# Sequence changes in a minibinder against a glutaredoxin-like protein

Target, a glutaredoxin-like protein from Boreoeutheria: MLWFQGNSMQLARSSLGLFLINCSASKTTLPVLTLFTKDPCPLCGKAKEVLKPYKNRFILQEVNVTLPENSAWYERYKFDIPVFHLCGQFLMMHRENTSKLEKQLLKLEQQSTGG

Starting binder: DRELRRIYRLAKRLLKGMGLRLLAKRIDDDEAGVVAYRYDSNGRVEPHMILFWDLNEKRFTDVAYYNQ

All structures and effects on binding were computed, and none was tested experimentally.

Trial 1. A64K changed a binder strand 4 residue that packed against target L43. Predicted affinity decreased relative to the starting design, which remained the reference. The lysine kept that contact and also reached target R95, suggesting repulsion between like charges.

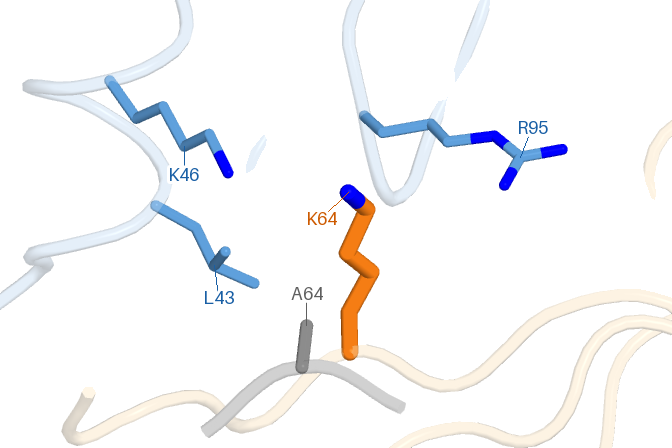
A64K with target L43, K46 and R95, showing the old side chain in gray, the new one in orange and target residues in blue. Here and below, any dashes link polar atoms that lie close in one sampled model; the text follows the consensus of the predictions, so the two can differ.

Trial 2. Before I27E/Y39E/P47L, binder I27 packed against target M93 and H94, Y39 had no steady contact, and P47 grazed target K38 and K78. Modeled engagement with the target faded. No reliable pose emerged, although placing a charge at the nonpolar contact of position 27 may have been costly.

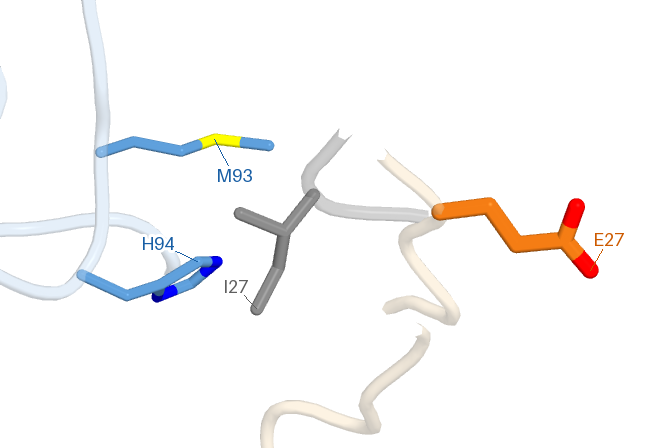
I27E overlaid on the reference pose, with target M93 and H94.

Trial 3. K25R/R26L altered binder K25, salt-bridged to target D80, and R26, which brushed target M93. The pair was predicted to be about neutral for binding and was not kept. Both contacts persisted, and arginine presumably supplied the same positive charge as lysine.

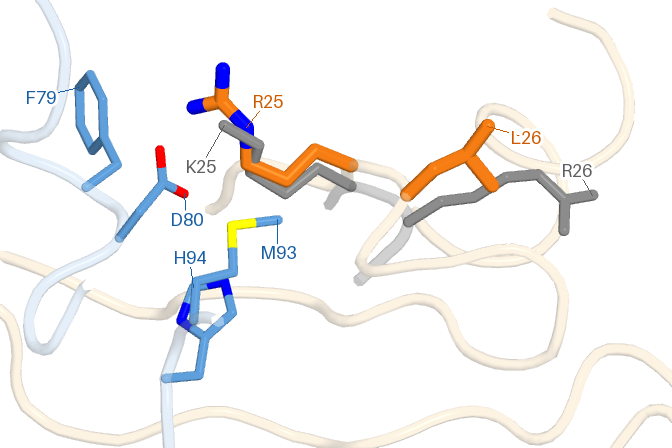
K25R/R26L with target F79, D80, M93 and H94.

Trial 4. L23F/D28P/R44H replaced binder residues that contacted target F79, K100 and Y74, respectively, with D28 forming a salt bridge. Predicted binding deteriorated sharply. The variant could not be placed with confidence. Proline lacks both the charge and the backbone NH of aspartate and may have disrupted strand 1, but its effect was not isolated.

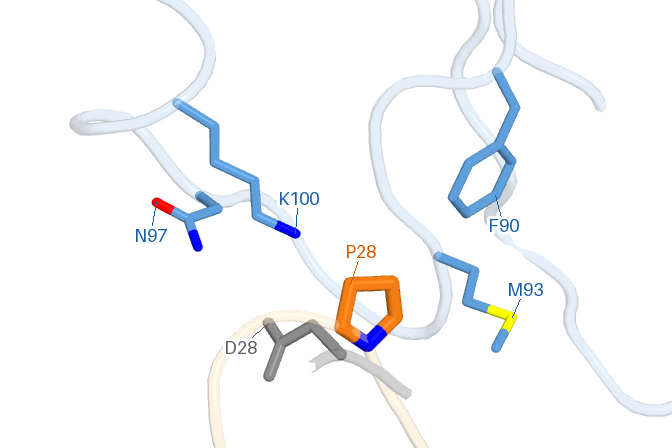
D28P overlaid on the reference pose, with target F90, M93, N97 and K100.

Trial 5. M18Q changed a binder loop residue with no steady target contact. The variant was predicted to be strongly affinity-lowering, and its pose was uncertain. Interface contacts did not explain this; the methionine may have supported the binder's own fold.

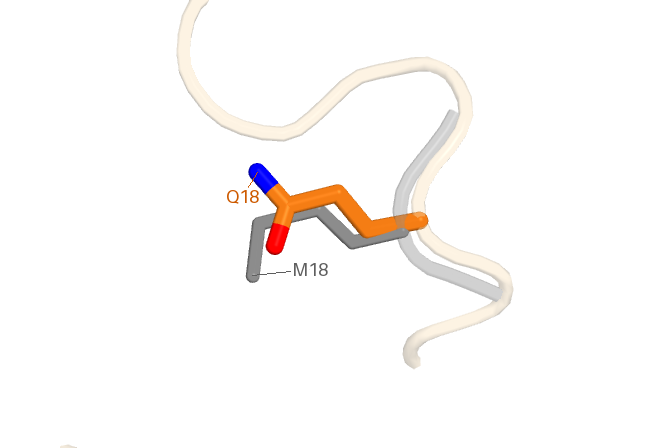
M18Q, with no target residue close enough to be drawn.

Trial 6. D28E/Y37A/I50Y altered the binder's salt bridge to target K100 and its packing against target F79 and H94, respectively. With these changes, affinity was expected to decrease greatly. No dependable pose was found. Removing one aromatic ring and adding another elsewhere may have spoiled the fit of the sheet.

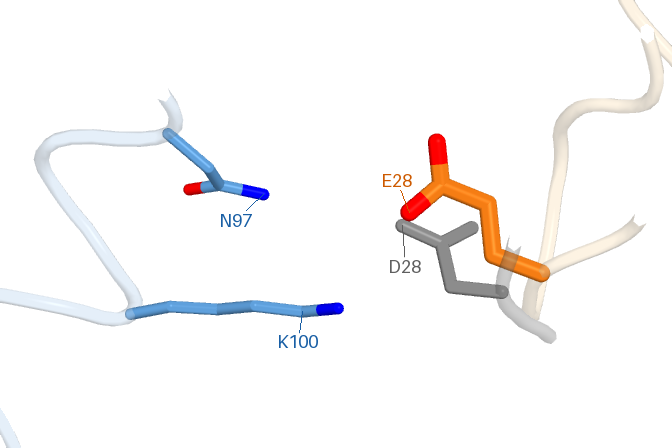
D28E overlaid on the reference pose, with target N97 and K100.

Trial 7. Before V35N/Y37V/Y66F, binder V35 grazed target F79 and H94, and Y37 lay against target F79. Binder Y66 touched target L43 and hydrogen-bonded to the backbone of target I81. Predicted affinity fell far below the reference. The pose was unresolved; possible causes included losing the ring of Y37 or the hydroxyl of Y66.

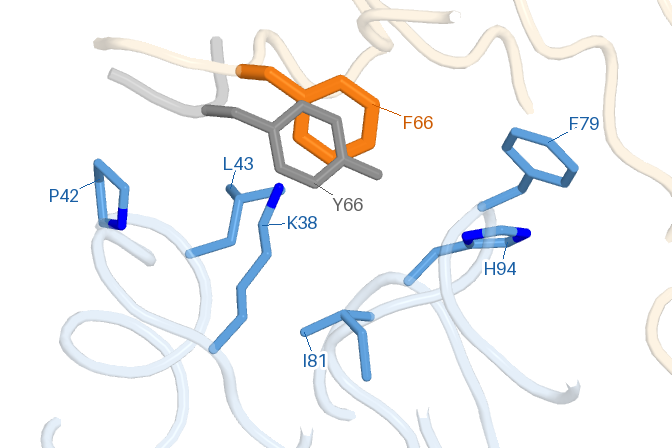
Y66F with target K38, P42, L43, F79, I81 and H94.

Trial 8. L10E/P47L/I50L changed binder L10, a helix residue without steady target contact, P47, which grazed target K38 and K78, and I50, which rested on target H94. Modeled engagement intensified, and the variant became the reference. Binder L47 packed against target K38 and L50 kept its partner, while D28 lost its salt bridge and F52 lost contact with target H94. Leucine may have suited strand 3 better than proline, although the changes were not tested separately.

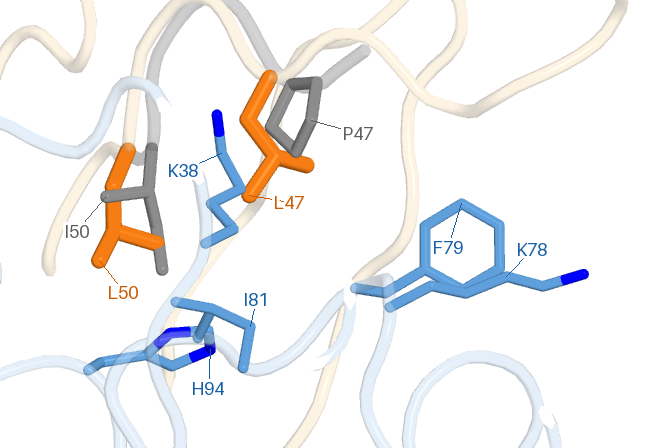
P47L/I50L with target K38, K78, F79, I81 and H94.

Trial 9. D28V/R44V replaced binder D28, now only brushing target N97, and R44, which lay against target Y74. The pair was predicted to be unfavorable for binding. Binder V28 met target F90, V44 retained target Y74, and D29 formed a salt bridge with target K100. Binder F52 regained target H94, but L47 lost target K38. These mixed shifts gave no clear explanation.

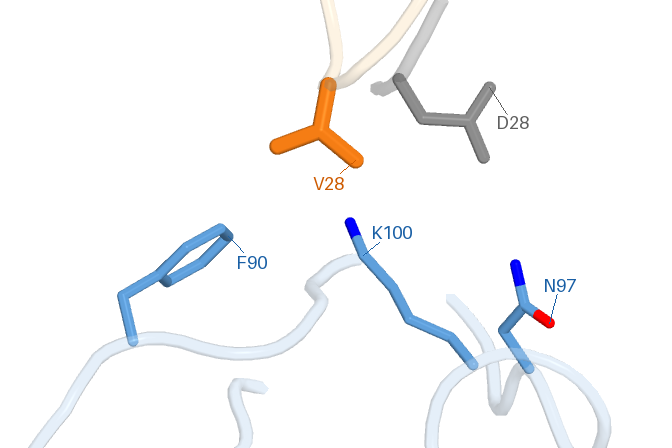
D28V with target F90, N97 and K100.

Trial 10. I27Y/H48Q changed binder I27, packed against target M93 and H94, and H48, which had no steady contact. Predicted binding improved, making this the reference. Binder Y27 kept both partners, K25 and Y66 gained hydrogen bonds to target H94, and D28 recovered its salt bridge to target K100. The aromatic ring may have helped seat strand 1 on this patch.

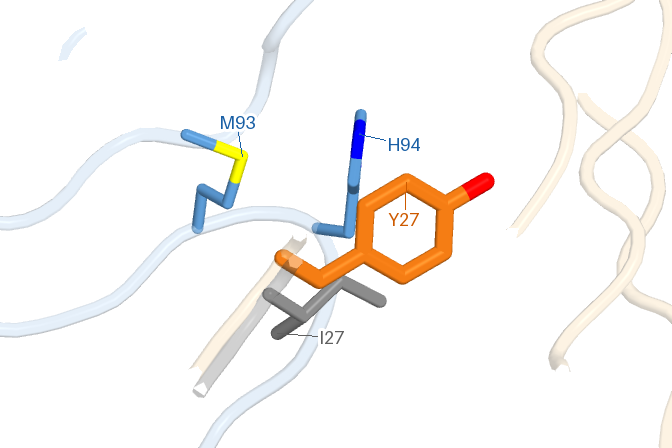
I27Y with target M93 and H94.

Trial 11. Before E46D/A64V/Y65P, binder E46 had no steady contact, A64 packed against target L43, and Y65 grazed the same leucine. The variant was predicted to be affinity-enhancing and became the reference. The new residues touched the target lightly at most, but binder F52 gained packing against target H94, as did Y66 against target C41. The hydrogen bonds from binder K25 and Y66 to target H94 disappeared, along with that to target I81. Better packing nearby may have outweighed these losses.

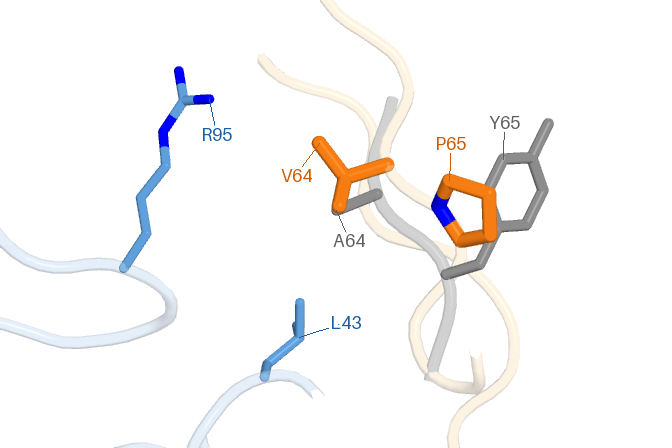
A64V/Y65P with target L43 and R95.

Trial 12. Y27I/D28V/R44Y replaced the binder residues that contacted target M93 and H94, bridged to target K100, and touched target Y74, respectively. Affinity was expected to drop steeply. Positions 27 and 44 kept their partners, while V28 traded the salt bridge for packing against target F90. Hydrogen bonds to target H94 returned, but binder F52 lost that histidine and Y66 lost target K38 and C41. The lost charge pair and packing may both have contributed.

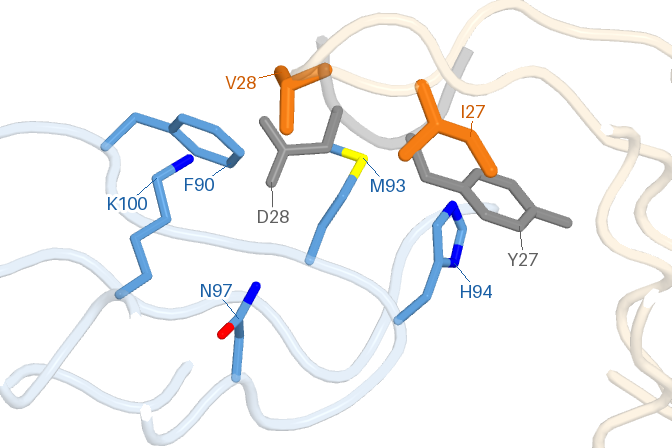
Y27I/D28V with target F90, M93, H94, N97 and K100.

Trial 13. L50V/D62E changed binder L50, resting on target H94, and D62, salt-bridged to target R95. Computed affinity decreased greatly relative to the reference. Both contacts survived, and binder Y66 exchanged packing against target K38 and C41 for hydrogen bonds to target I81 and H94. The contacts did not explain so large a loss, though side-chain length may have mattered.

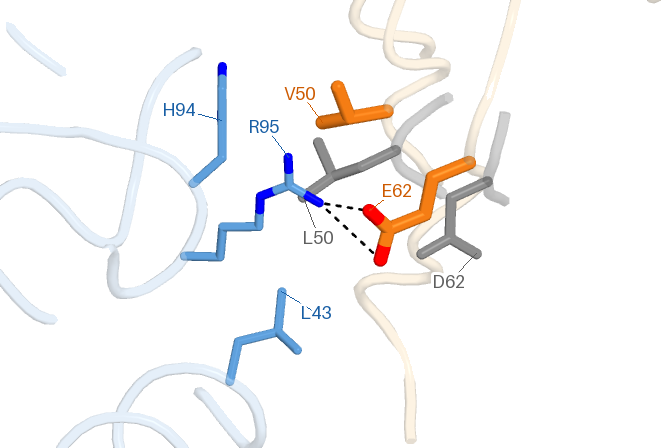
L50V/D62E with target L43, H94 and R95.

Trial 14. Before K25L/Y37Q/Y66F, binder K25 paired with target D80, Y37 lay against target F79, and Y66 contacted target K38, C41, P42 and L43. Modeled engagement faded markedly, leaving no reliable pose. Removing a positive charge, an aromatic ring and a hydroxyl together plausibly weakened several parts of the interface.

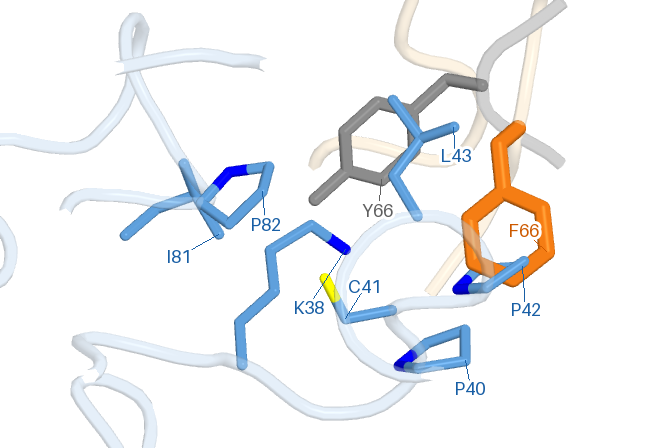
Y66F overlaid on the reference pose, with target K38, C41, P42, L43 and I81.

Trial 15. L50G changed the binder leucine that packed against target H94. It was predicted to be highly unfavorable for binding. Glycine made no steady contact, and binder Y66 lost target K38 and C41 while gaining a hydrogen bond to target H94. This single change suggested a need for nonpolar bulk at position 50, although glycine may also have loosened the strand.

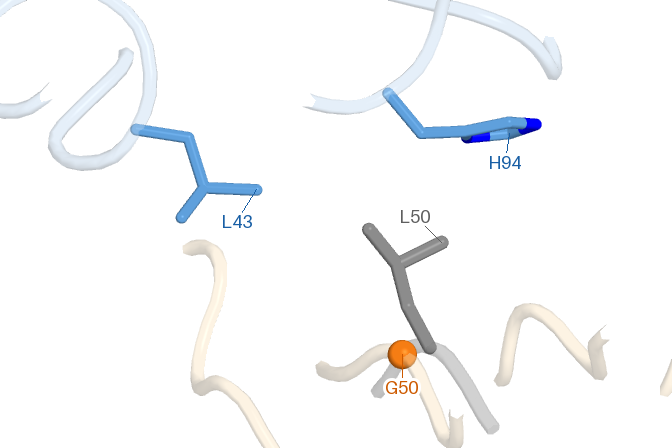
L50G with target L43 and H94.

Trial 16. L23I/D62E/P65F altered binder residues that packed against target F79, bridged to target R95 and grazed target L43, respectively. Predicted binding deteriorated. Binder I23 and E62 kept their partners, F65 had no steady contact, and Y66 lost target C41 while regaining its hydrogen bond to target I81. As in trial 13, the longer glutamate may have fitted less well, but it was never tested alone.

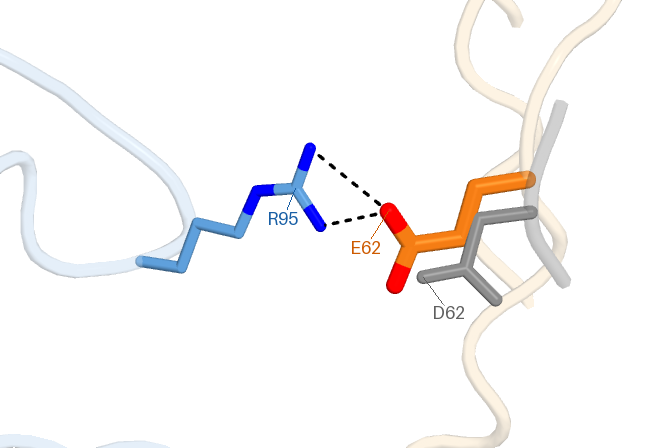
D62E with target R95.

Trial 17. Before D28W/V45Y/Y66F, binder D28 paired with target K100, V45 touched target K78 and F79 and made a backbone hydrogen bond to target Y74, and Y66 contacted target K38, C41, P42 and L43. The variant was computed to be strongly affinity-lowering. Binder W28 packed against target F90, L91 and K100 without a salt bridge, and F66 lost target K38. Binder Y45 hydrogen-bonded to the backbone of target K78, and both it and R44 lost target Y74. Added bulk apparently did not replace the lost interactions.

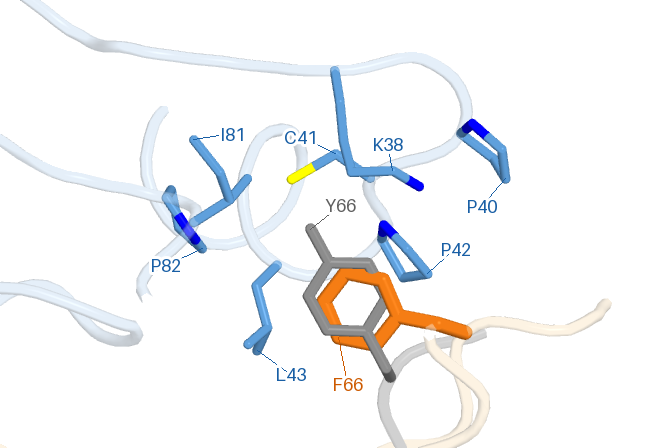
Y66F with target K38, C41, P42, L43 and I81.

Trial 18. R21K changed a binder strand 1 residue with no steady target contact. With this change, affinity was expected to increase, and the variant became the reference. The lysine also made no steady contact, but binder Y27 gained a hydrogen bond to target H94, and Y66 exchanged packing against target K38 and C41 for its bond to the backbone of target I81. The effect was presumably indirect.

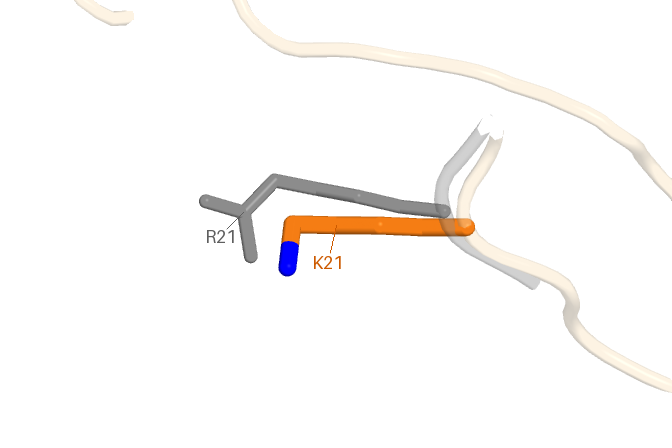
R21K, with no target residue close enough to be drawn.

Trial 19. L47W/N67I replaced binder L47, packed against target K38 and F79, and N67, which brushed target K38 and P42. Predicted affinity fell far below the reference. Binder W47 kept target K38 but left target F79 for packing and a hydrogen bond with target K78. Binder I67 made no steady contact, and Y27 lost its hydrogen bond to target H94. Tryptophan may have been too large for the leucine's site.

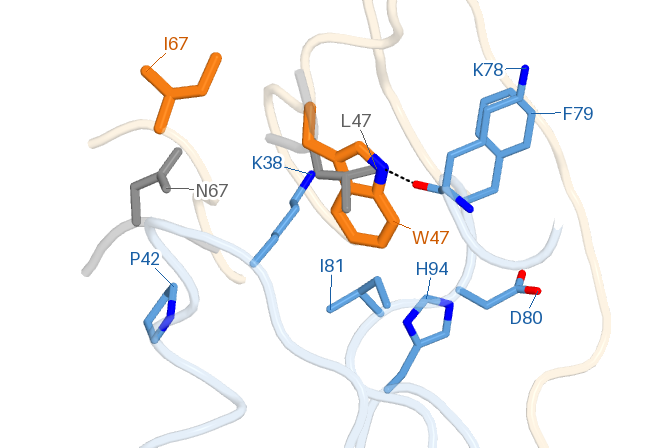
L47W/N67I with target K38, P42, K78, F79 and H94.

The best design came from trial 18 and was predicted to bind far better than the start. It carried L10E/R21K/I27Y/E46D/P47L/H48Q/I50L/A64V/Y65P.

Final binder: DRELRRIYREAKRLLKGMGLKLLAKRYDDDEAGVVAYRYDSNGRVDLQMLLFWDLNEKRFTDVVPYNQ

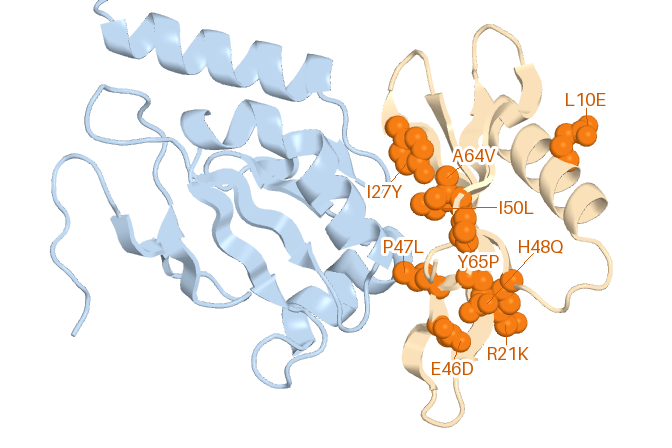
The final complex, with the target in pale blue, the binder in pale orange and side chains that differ from the start as orange spheres.

Overall, the predictions favored a binder sheet with nonpolar and aromatic side chains facing target F79 and H94. Binder L23, Y37, V45 and L47 gathered around the phenylalanine, while Y27, L50 and F52 covered the histidine. The preferred designs had leucine at positions 47 and 50 and tyrosine at 27. Complementary charges accompanied this packing, with lysine or arginine at binder position 25 facing target D80, and the acidic E31 and D62 facing target R95. Binder R44 and V45 held target Y74, and Q68 made a backbone hydrogen bond to target K46. Binder Y66 met target L43 and I81; its contacts varied between designs, but every variant that included Y66F fared much worse.

The predictions argued against lysine at binder position 64, glycine at 50 and glutamine at 18, each tested alone. With less certainty, because the changes came in groups, they also disfavored replacing binder D28 or Y37, lengthening D62, or placing large aromatic residues at 45 and 47. Positions 18 and 21 showed that residues without steady target contact could still shift predicted affinity in either direction.